The target is cyanophage baseplate Pam3 plug gp18 domain-containing protein.

Target sequence: MAQYLKIDLVEKYNNSYSVILEEVEYRIEIKYNRRNDGWYLSFYDPQTYDLDADDNSDSMILGGKKLMPNQNILWRSNDDRLPTGVLAPMDTTRSENPAPVSLDNLGTSKQYELIYFTRQQVIDSQDG

Starting binder sequence: SKEAALIYLRAAQILLSEREPQSEEERERVRRAYSQLWALIQRIPESDNVEELERELREVMRNN

In silico complex, binder last:
Amino acid sequence: MAQYLKIDLVEKYNNSYSVILEEVEYRIEIKYNRRNDGWYLSFYDPQTYDLDADDNSDSMILGGKKLMPNQNILWRSNDDRLPTGVLAPMDTTRSENPAPVSLDNLGTSKQYELIYFTRQQVIDSQDG
Amino acid sequence: SKEAALIYLRAAQILLSEREPQSEEERERVRRAYSQLWALIQRIPESDNVEELERELREVMRNN
């Protein structure tokens, strides 16, 4: 049985909300950038994140990672506060050369769904 | 489900792409494993036994 988490977009352009990953709460921002037709994701410490501030750089754990098809945005991140799993826009088609992640193709029931899975979940699917 | 099988096969490909092979032999094994997972992805529509695909995924990952 699949145990991965789907992370839905709740707004058309700018998403900011809390998620729980491996029992740890994070503040995430998923924002569309019109200049390059791309989506960017950032992680923040929810305890220091200020909804009213213009600048949350002091709360930022991981900043401005572009969502790329089937690529783990957590890869090569060296911050111990981040989750150890994989967070990626996963292509729900079988395309070998997928289109870029863009405004109209990311989200629930679209070509790309933003998915989090633990490394243990992948190991468990290998054996149970 | 076929959706879950696709997600796990792609997840395994992501994990393979994150490896840093230490030798030419390891690089070839990773490349071969990646191609094997891709072949399993292509078999999903024709498969009447998703559990067999998942078993083959396990063997690919165990062998590299």

Every structure and binding outcome here is a computed prediction, and none has been checked by experiment.

## Variant 1

We begin with two swaps in the binder, Ala11 to Lys in helix 1 and Trp38 to Tyr in helix 2. Predicted binding is essentially unchanged. Lys11 still touches target Phe117 and adds hydrogen bonds to target Gln121 and Ser125, while Tyr38 keeps target Glu96 but loses neighbouring Arg94 and Ser95. Gains and losses may cancel, and the starting design remains our incumbent, the best so far.

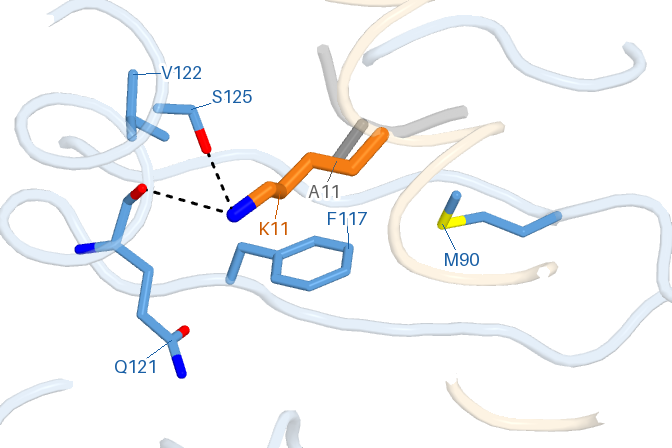
Ala11 to Lys, with the old side chain gray, the new one orange, and target residues including Phe117, Gln121 and Ser125 blue. Only one of the repeated predictions is pictured each time, with dashes for its possible hydrogen bonds; the text counts only contacts that most of the models share.

## Variant 2

Next come Glu3 to Lys, Ile7 to Val, Arg10 to Glu and Ile41 to Tyr. The set is predicted to weaken binding sharply, leaving no reliable bound structure. Binder Glu3 and Arg10 form salt bridges with target Lys6 and Asp91, so reversing their charges plausibly turns attraction into repulsion.

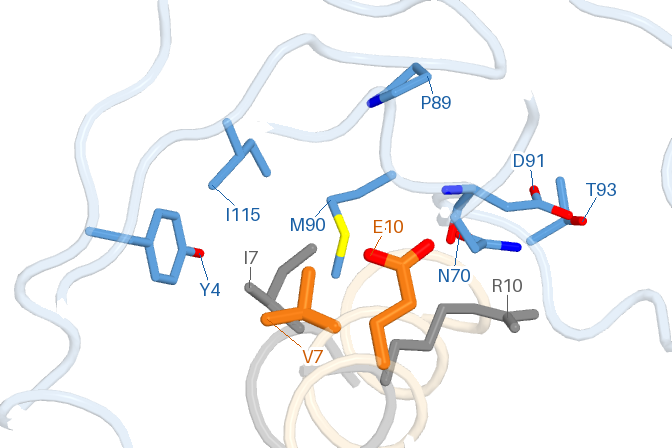
Arg10 to Glu and Ile7 to Val, overlaid on the earlier pose near target Tyr4, Met90 and Asp91.

## Variant 3

Now take Arg10 to Val alone. Predicted binding is greatly reduced, and the binder's placement becomes uncertain. The arginine lies against target Asn70 and Asp91 and hydrogen-bonds to the backbone of target Asp91, Thr93 and Ser95. Short, branched valine probably cannot reach that loop.

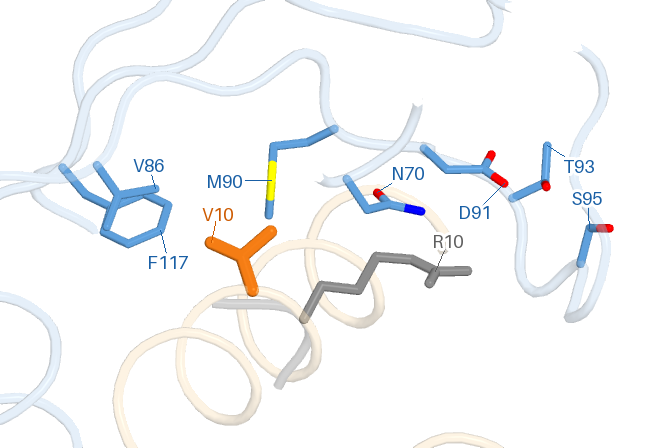
Arg10 to Val, overlaid on the earlier pose beside target Asn70, Asp91 and Thr93.

## Variant 4

In helix 3, we have Leu57 to Lys and Met61 to Ala. These are predicted to be harmless, but the incumbent stays. Lys57 hydrogen-bonds to target Ser125 where leucine has no steady partner, and Ala61 still touches target Gln126. Apparently an extra polar contact here is worth little.

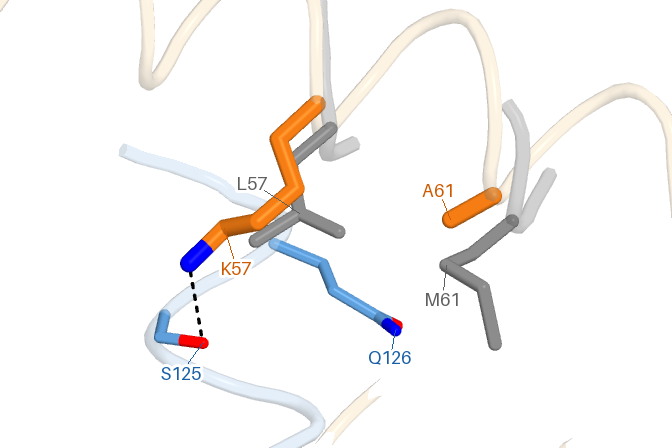
Leu57 to Lys and Met61 to Ala, with target Ser125 and Gln126.

## Variant 5

Back in helix 1, Leu6 to Glu comes with Leu15 to Met. The pair is expected to reduce affinity severely, and no dependable complex emerges. The leucines rest on target Thr92 and Val122, respectively. Methionine stays hydrophobic, so the new charge at position 6 is the likelier cause.

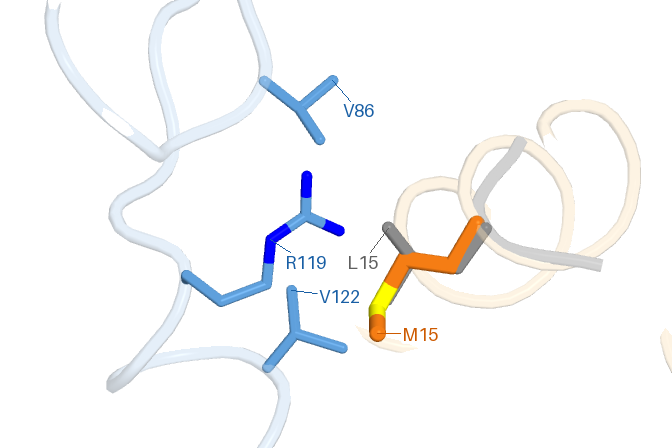
Leu15 to Met, with target Val86, Arg119 and Val122.

## Variant 6

This variant combines Ala12 to Leu, Leu15 to Pro, Leu37 to Ile and Asn49 to Asp. It is predicted to be very harmful, with no clear docking position. Of the original residues, only Leu15 steadily touches the target, at Val122. Proline lacks a backbone hydrogen-bond donor and may distort helix 1.

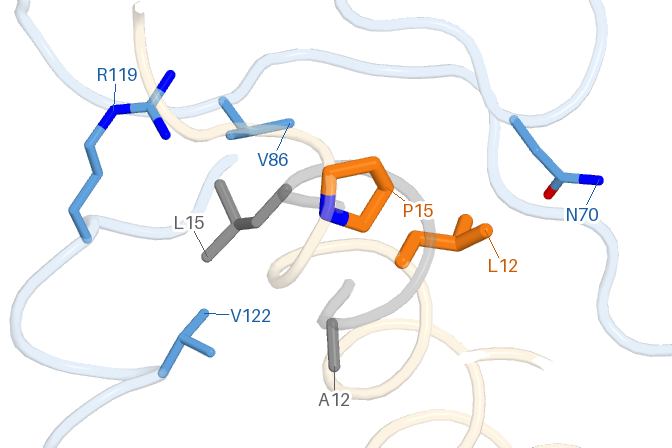
Leu15 to Pro and Ala12 to Leu, overlaid on the earlier pose near target Val86 and Val122.

## Variant 7

Consider Ile14 to Thr, Glu18 to Asn, Ile41 to Val and Pro45 to Asp. Predicted binding is much reduced, and the binder cannot be placed reliably. Ile14 normally covers target Asn70, Val86 and Met90, Glu18 pairs with target Arg119, and the other two touch target Arg94. Both packing and charge pairing may suffer.

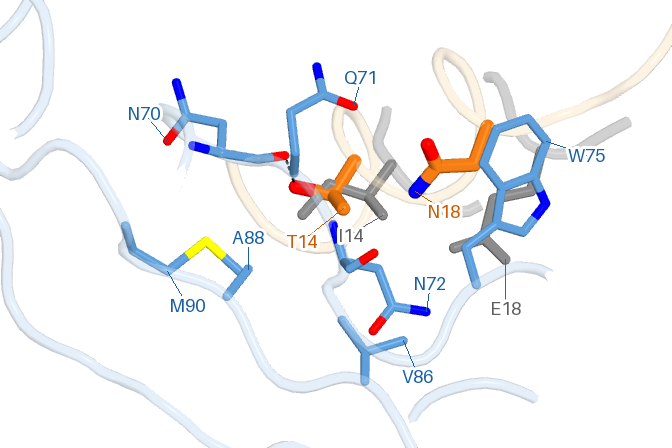
Ile14 to Thr and Glu18 to Asn, with target Asn70, Asn72, Trp75 and Val86.

## Variant 8

Here Arg10 to Tyr joins Glu18 to Ser. Together they are predicted to weaken binding greatly, with no trustworthy complex to inspect. The swaps remove the charged partners of target Asp91 and Arg119, but this variant alone cannot tell us which matters.

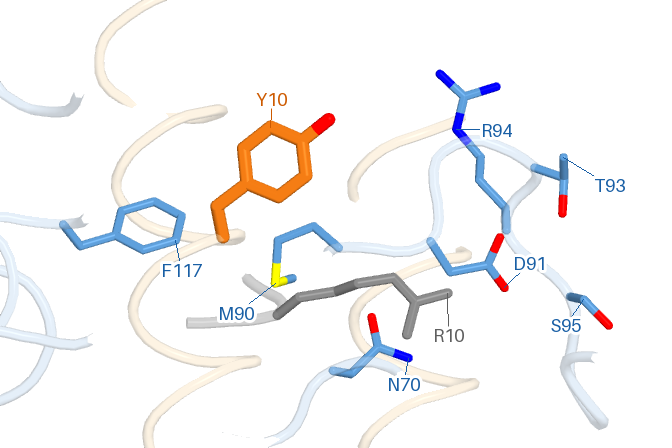
Arg10 to Tyr, with target Asn70, Met90 and Asp91.

## Variant 9

The swaps are Ala11 to Val, Ser17 to Thr, Ile41 to Leu and Arg58 to Ile. They are expected to reduce affinity steeply, and the bound arrangement is unresolved. Binder Ala11 faces target Phe117, where valine's early branch might fit less easily than flexible lysine. Arg58's contacts with target Ser125 through Asp127 are also at stake.

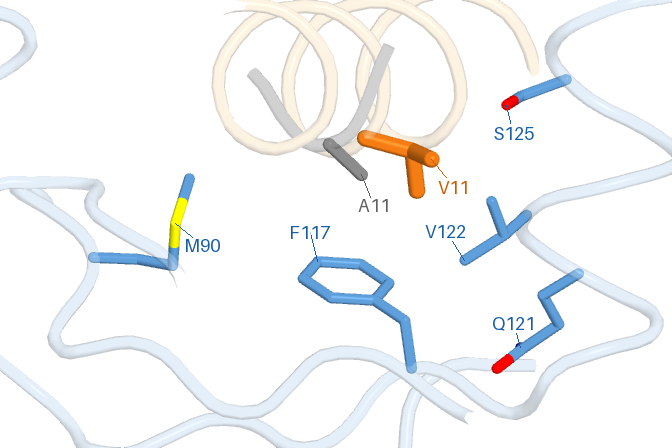
Ala11 to Val, with target Met90, Phe117 and Val122.

## Variant 10

What about Arg10 to Tyr by itself? Predicted binding is about the same, so the incumbent stands. Tyrosine gives up the salt bridge, yet keeps target Asn70 and the backbone hydrogen bond to target Asp91, and adds target Met90. Set beside valine, this suggests that reach matters more than positive charge. It also points to the loss of binder Glu18 as the trouble in variant 8, at least alongside Tyr10.

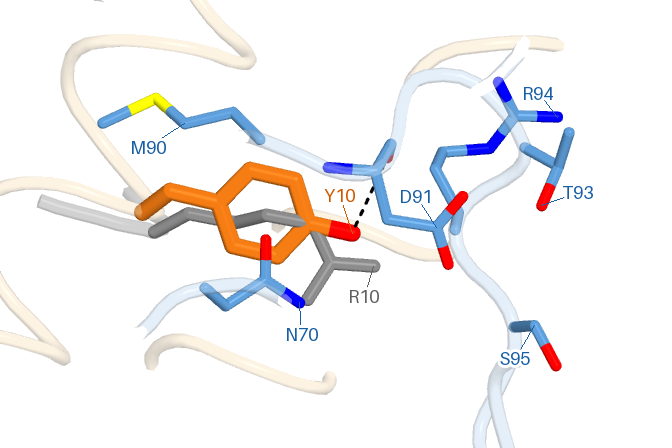
Arg10 to Tyr beside target Asn70, Met90, Asp91 and Arg94.

## Variant 11

Near the start of helix 1, we have Glu3 to Asp and Leu6 to Gln. These are predicted to be highly harmful, leaving the binder's position in doubt. Shorter aspartate may miss target Lys6, and polar glutamine may sit poorly against target Thr92, echoing variant 5.

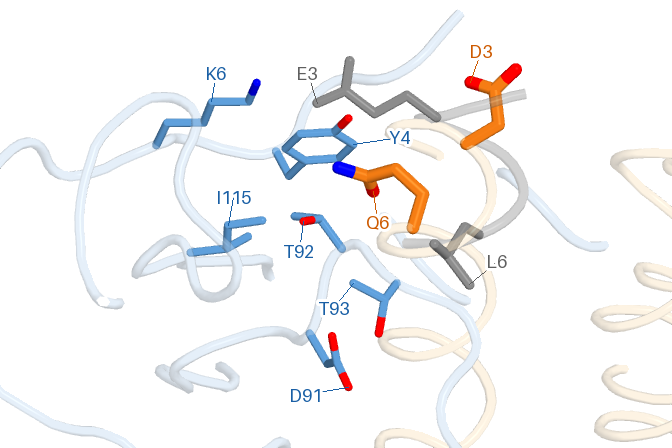
Glu3 to Asp and Leu6 to Gln, overlaid on the earlier pose near target Lys6 and Thr92.

## Variant 12

Now Ile7 to Phe comes with Leu15 to Val. This pair is predicted to strengthen binding and becomes the incumbent. Isoleucine touches target Tyr4, Met90 and Ile115; the broader ring keeps those and extends to target Thr92, Glu113 and Phe117. Val15 simply retains target Val122. Fuller coverage of a largely hydrophobic patch is a plausible explanation, although neither swap is tested alone.

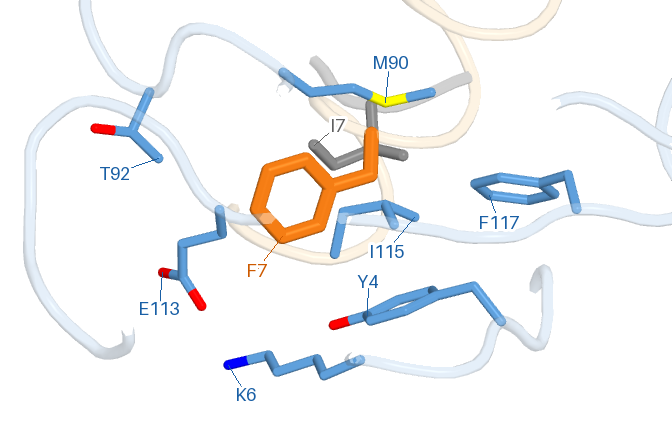
Ile7 to Phe among target Tyr4, Met90, Thr92, Glu113, Ile115 and Phe117.

## Variant 13

On that background come Arg10 to Val, Glu18 to Arg, Glu20 to Met and Arg58 to Gln. Predicted binding is drastically reduced, with no convincing complex. Val10 is already suspect, Arg18 may repel target Arg119, and Met20 cannot keep glutamate's salt bridge to target Arg76.

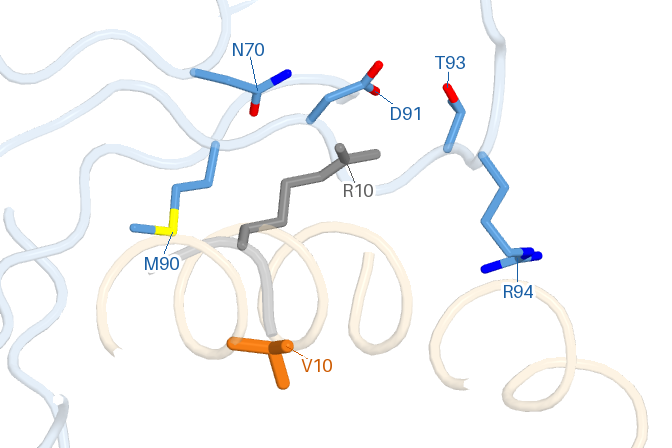
Arg10 to Val, overlaid on the earlier pose beside target Asn70, Met90 and Asp91.

## Variant 14

Next are Phe7 to Glu, Ile41 to Val, Glu54 to Gln and Arg58 to Lys. They are expected to reduce affinity greatly, and the binder finds no settled position. Three swaps are fairly conservative, so suspicion falls on Glu7, which would put a negative charge on the hydrophobic patch, close to target Glu113.

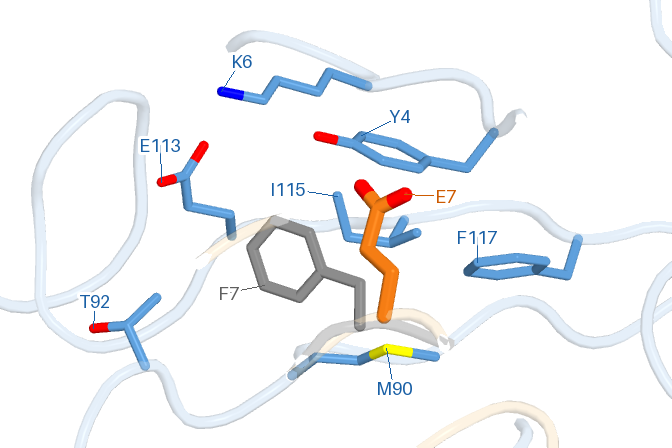
Phe7 to Glu, overlaid on the earlier pose among target Tyr4, Met90, Glu113 and Ile115.

## Variant 15

This one carries Ser1 to Arg, Trp38 to Lys, Glu54 to Ala and Arg58 to Leu. Predicted binding is reduced. Lys38 forms a salt bridge with target Glu96 but gives up tryptophan's contact with target Arg94 and Ser95. Leu58 loses a hydrogen bond to the backbone of target Gln126, while binder positions 1 and 54 have little or no contact. The new charge pair apparently cannot cover the losses, which include binder Arg10's salt bridge.

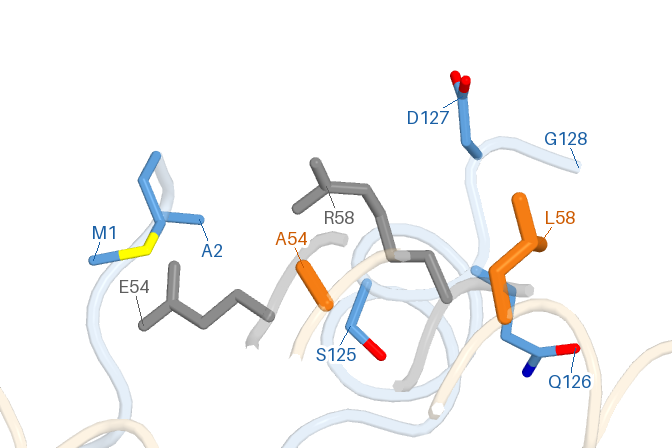
Arg58 to Leu and Glu54 to Ala, with target Ala2, Ser125 and Gln126.

## Variant 16

Arg10 to Tyr returns, now alongside Phe7 and Val15. It is expected to enhance affinity and is carried forward. Like arginine, the ring lies against target Asn70, Met90 and Asp91 and bonds to the Asp91 backbone, though the salt bridge and the bond to target Thr93 go. Binder Leu6 gains target Arg94, but it does so in variant 10 too, so the contacts do not fully explain the difference. A swap's value evidently can depend on its neighbours.

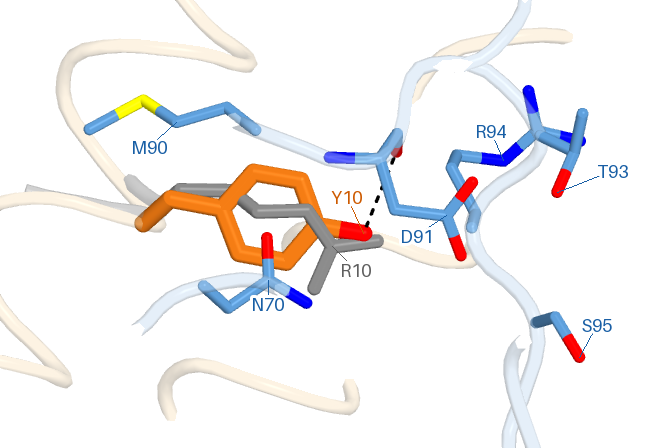
Arg10 to Tyr, with target Asn70, Met90, Asp91 and Thr93.

## Variant 17

We move to Tyr8 to Phe, Leu16 to Val, Gln22 to Asn and Val30 to Lys. Predicted binding is improved, and all four enter the incumbent. Only position 8 steadily contacts the target. Without its hydroxyl, it loses a backbone hydrogen bond to target Gln121, but keeps target Ala2 and Phe117 and adds target Val122 and Ser125. Closer nonpolar packing may outweigh that bond, though the other swaps could contribute.

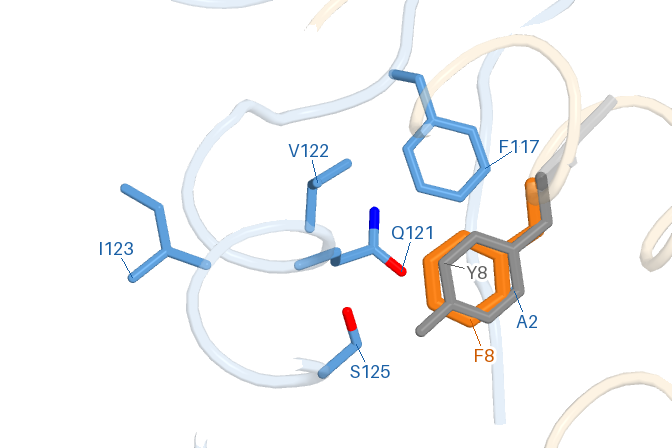
Tyr8 to Phe, with target Ala2, Phe117, Gln121, Val122 and Ser125.

## Variant 18

Take Glu3 to Ala with Arg19 to Met. The pair is predicted to be harmful and is dropped. Glu3 hydrogen-bonds to target Tyr4 and pairs with target Lys6, whereas alanine only grazes that tyrosine. Binder Arg19, in a loop, merely brushes target Gln126, so position 3 is the likelier cause.

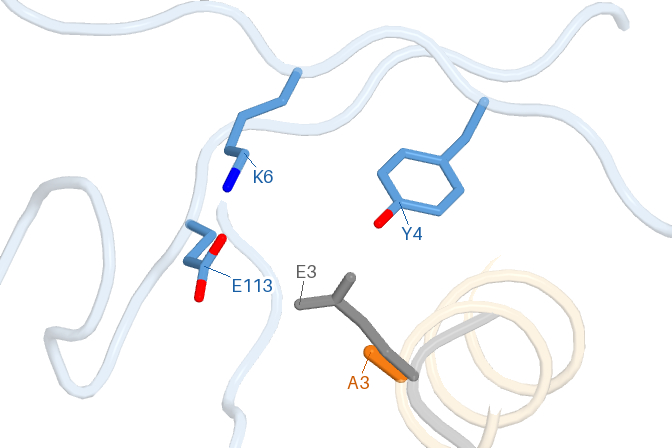
Glu3 to Ala, with target Tyr4, Lys6 and Glu113.

## Variant 19

Phe8 to Tyr and Tyr10 to Arg restore two starting residues. This is predicted to weaken binding greatly. Tyr8 regains its bond to target Gln121 but loses target Ser125, and Arg10 returns without its salt bridge. Target Arg94 also loses its contact with binder Leu6 and a hydrogen bond with binder Gln42. The result supports Phe8 and Tyr10 as a pair, although these modest shifts hardly explain its size.

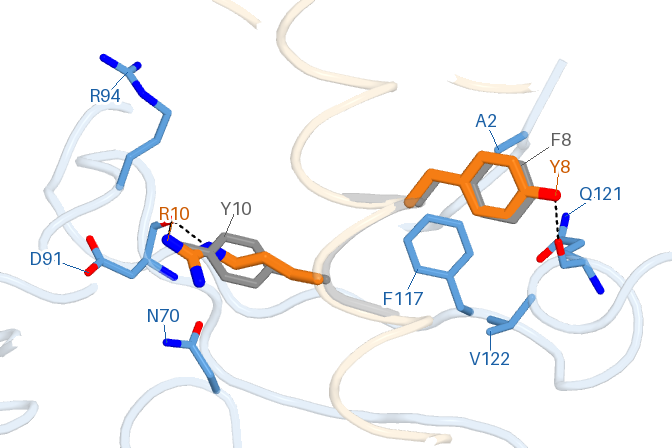
Tyr10 to Arg and Phe8 to Tyr, with target Asn70, Asp91, Phe117 and Gln121.

## The final design

The overall best is variant 17, whose predicted binding is greatly improved over the start. It carries Phe7 and Val15 from variant 12, Tyr10 from variant 16, and its own Phe8, Val16, Asn22 and Lys30.

Final binder sequence: SKEAALFFLYAAQIVVSEREPNSEEERERKRRAYSQLWALIQRIPESDNVEELERELREVMRNN

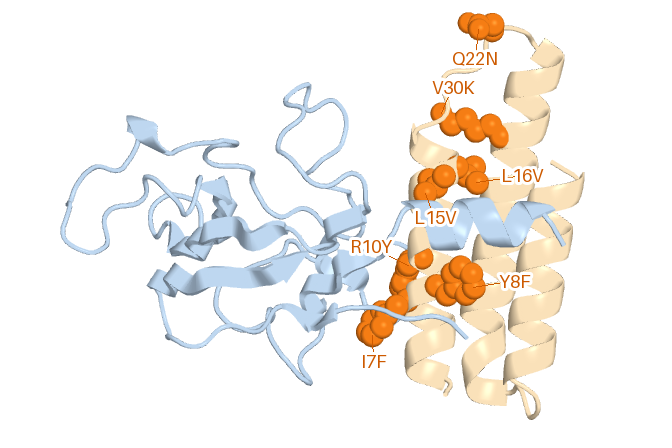
The whole final complex, with the target pale blue, the binder pale orange, and side chains that differ from the start as orange spheres.

So what does this target want? The predictions favor an aromatic face on binder helix 1: Phe7 over target Tyr4, Met90 and Ile115, Phe8 against target Phe117 and Val122, and Tyr10 reaching target Asn70 and Asp91. Nonpolar binder residues Leu6, Ala11, Ile14 and Val15 surround that core. At its ends, binder Glu3, Glu18 and Glu20 pair with target Lys6, Arg119 and Arg76, respectively. From helix 2, Trp38, Ile41, Gln42 and Pro45 hold the target's loop around Arg94, while binder positions 57 and 61 appear more forgiving.

The clearest thing to avoid is valine at position 10, which seems to need a long side chain able to donate a hydrogen bond. With less certainty, because the swaps come in groups, the predictions also favor keeping polar or charged residues out of positions 6 and 7, keeping proline out of helix 1, and leaving the flanking glutamates at their full length and charge.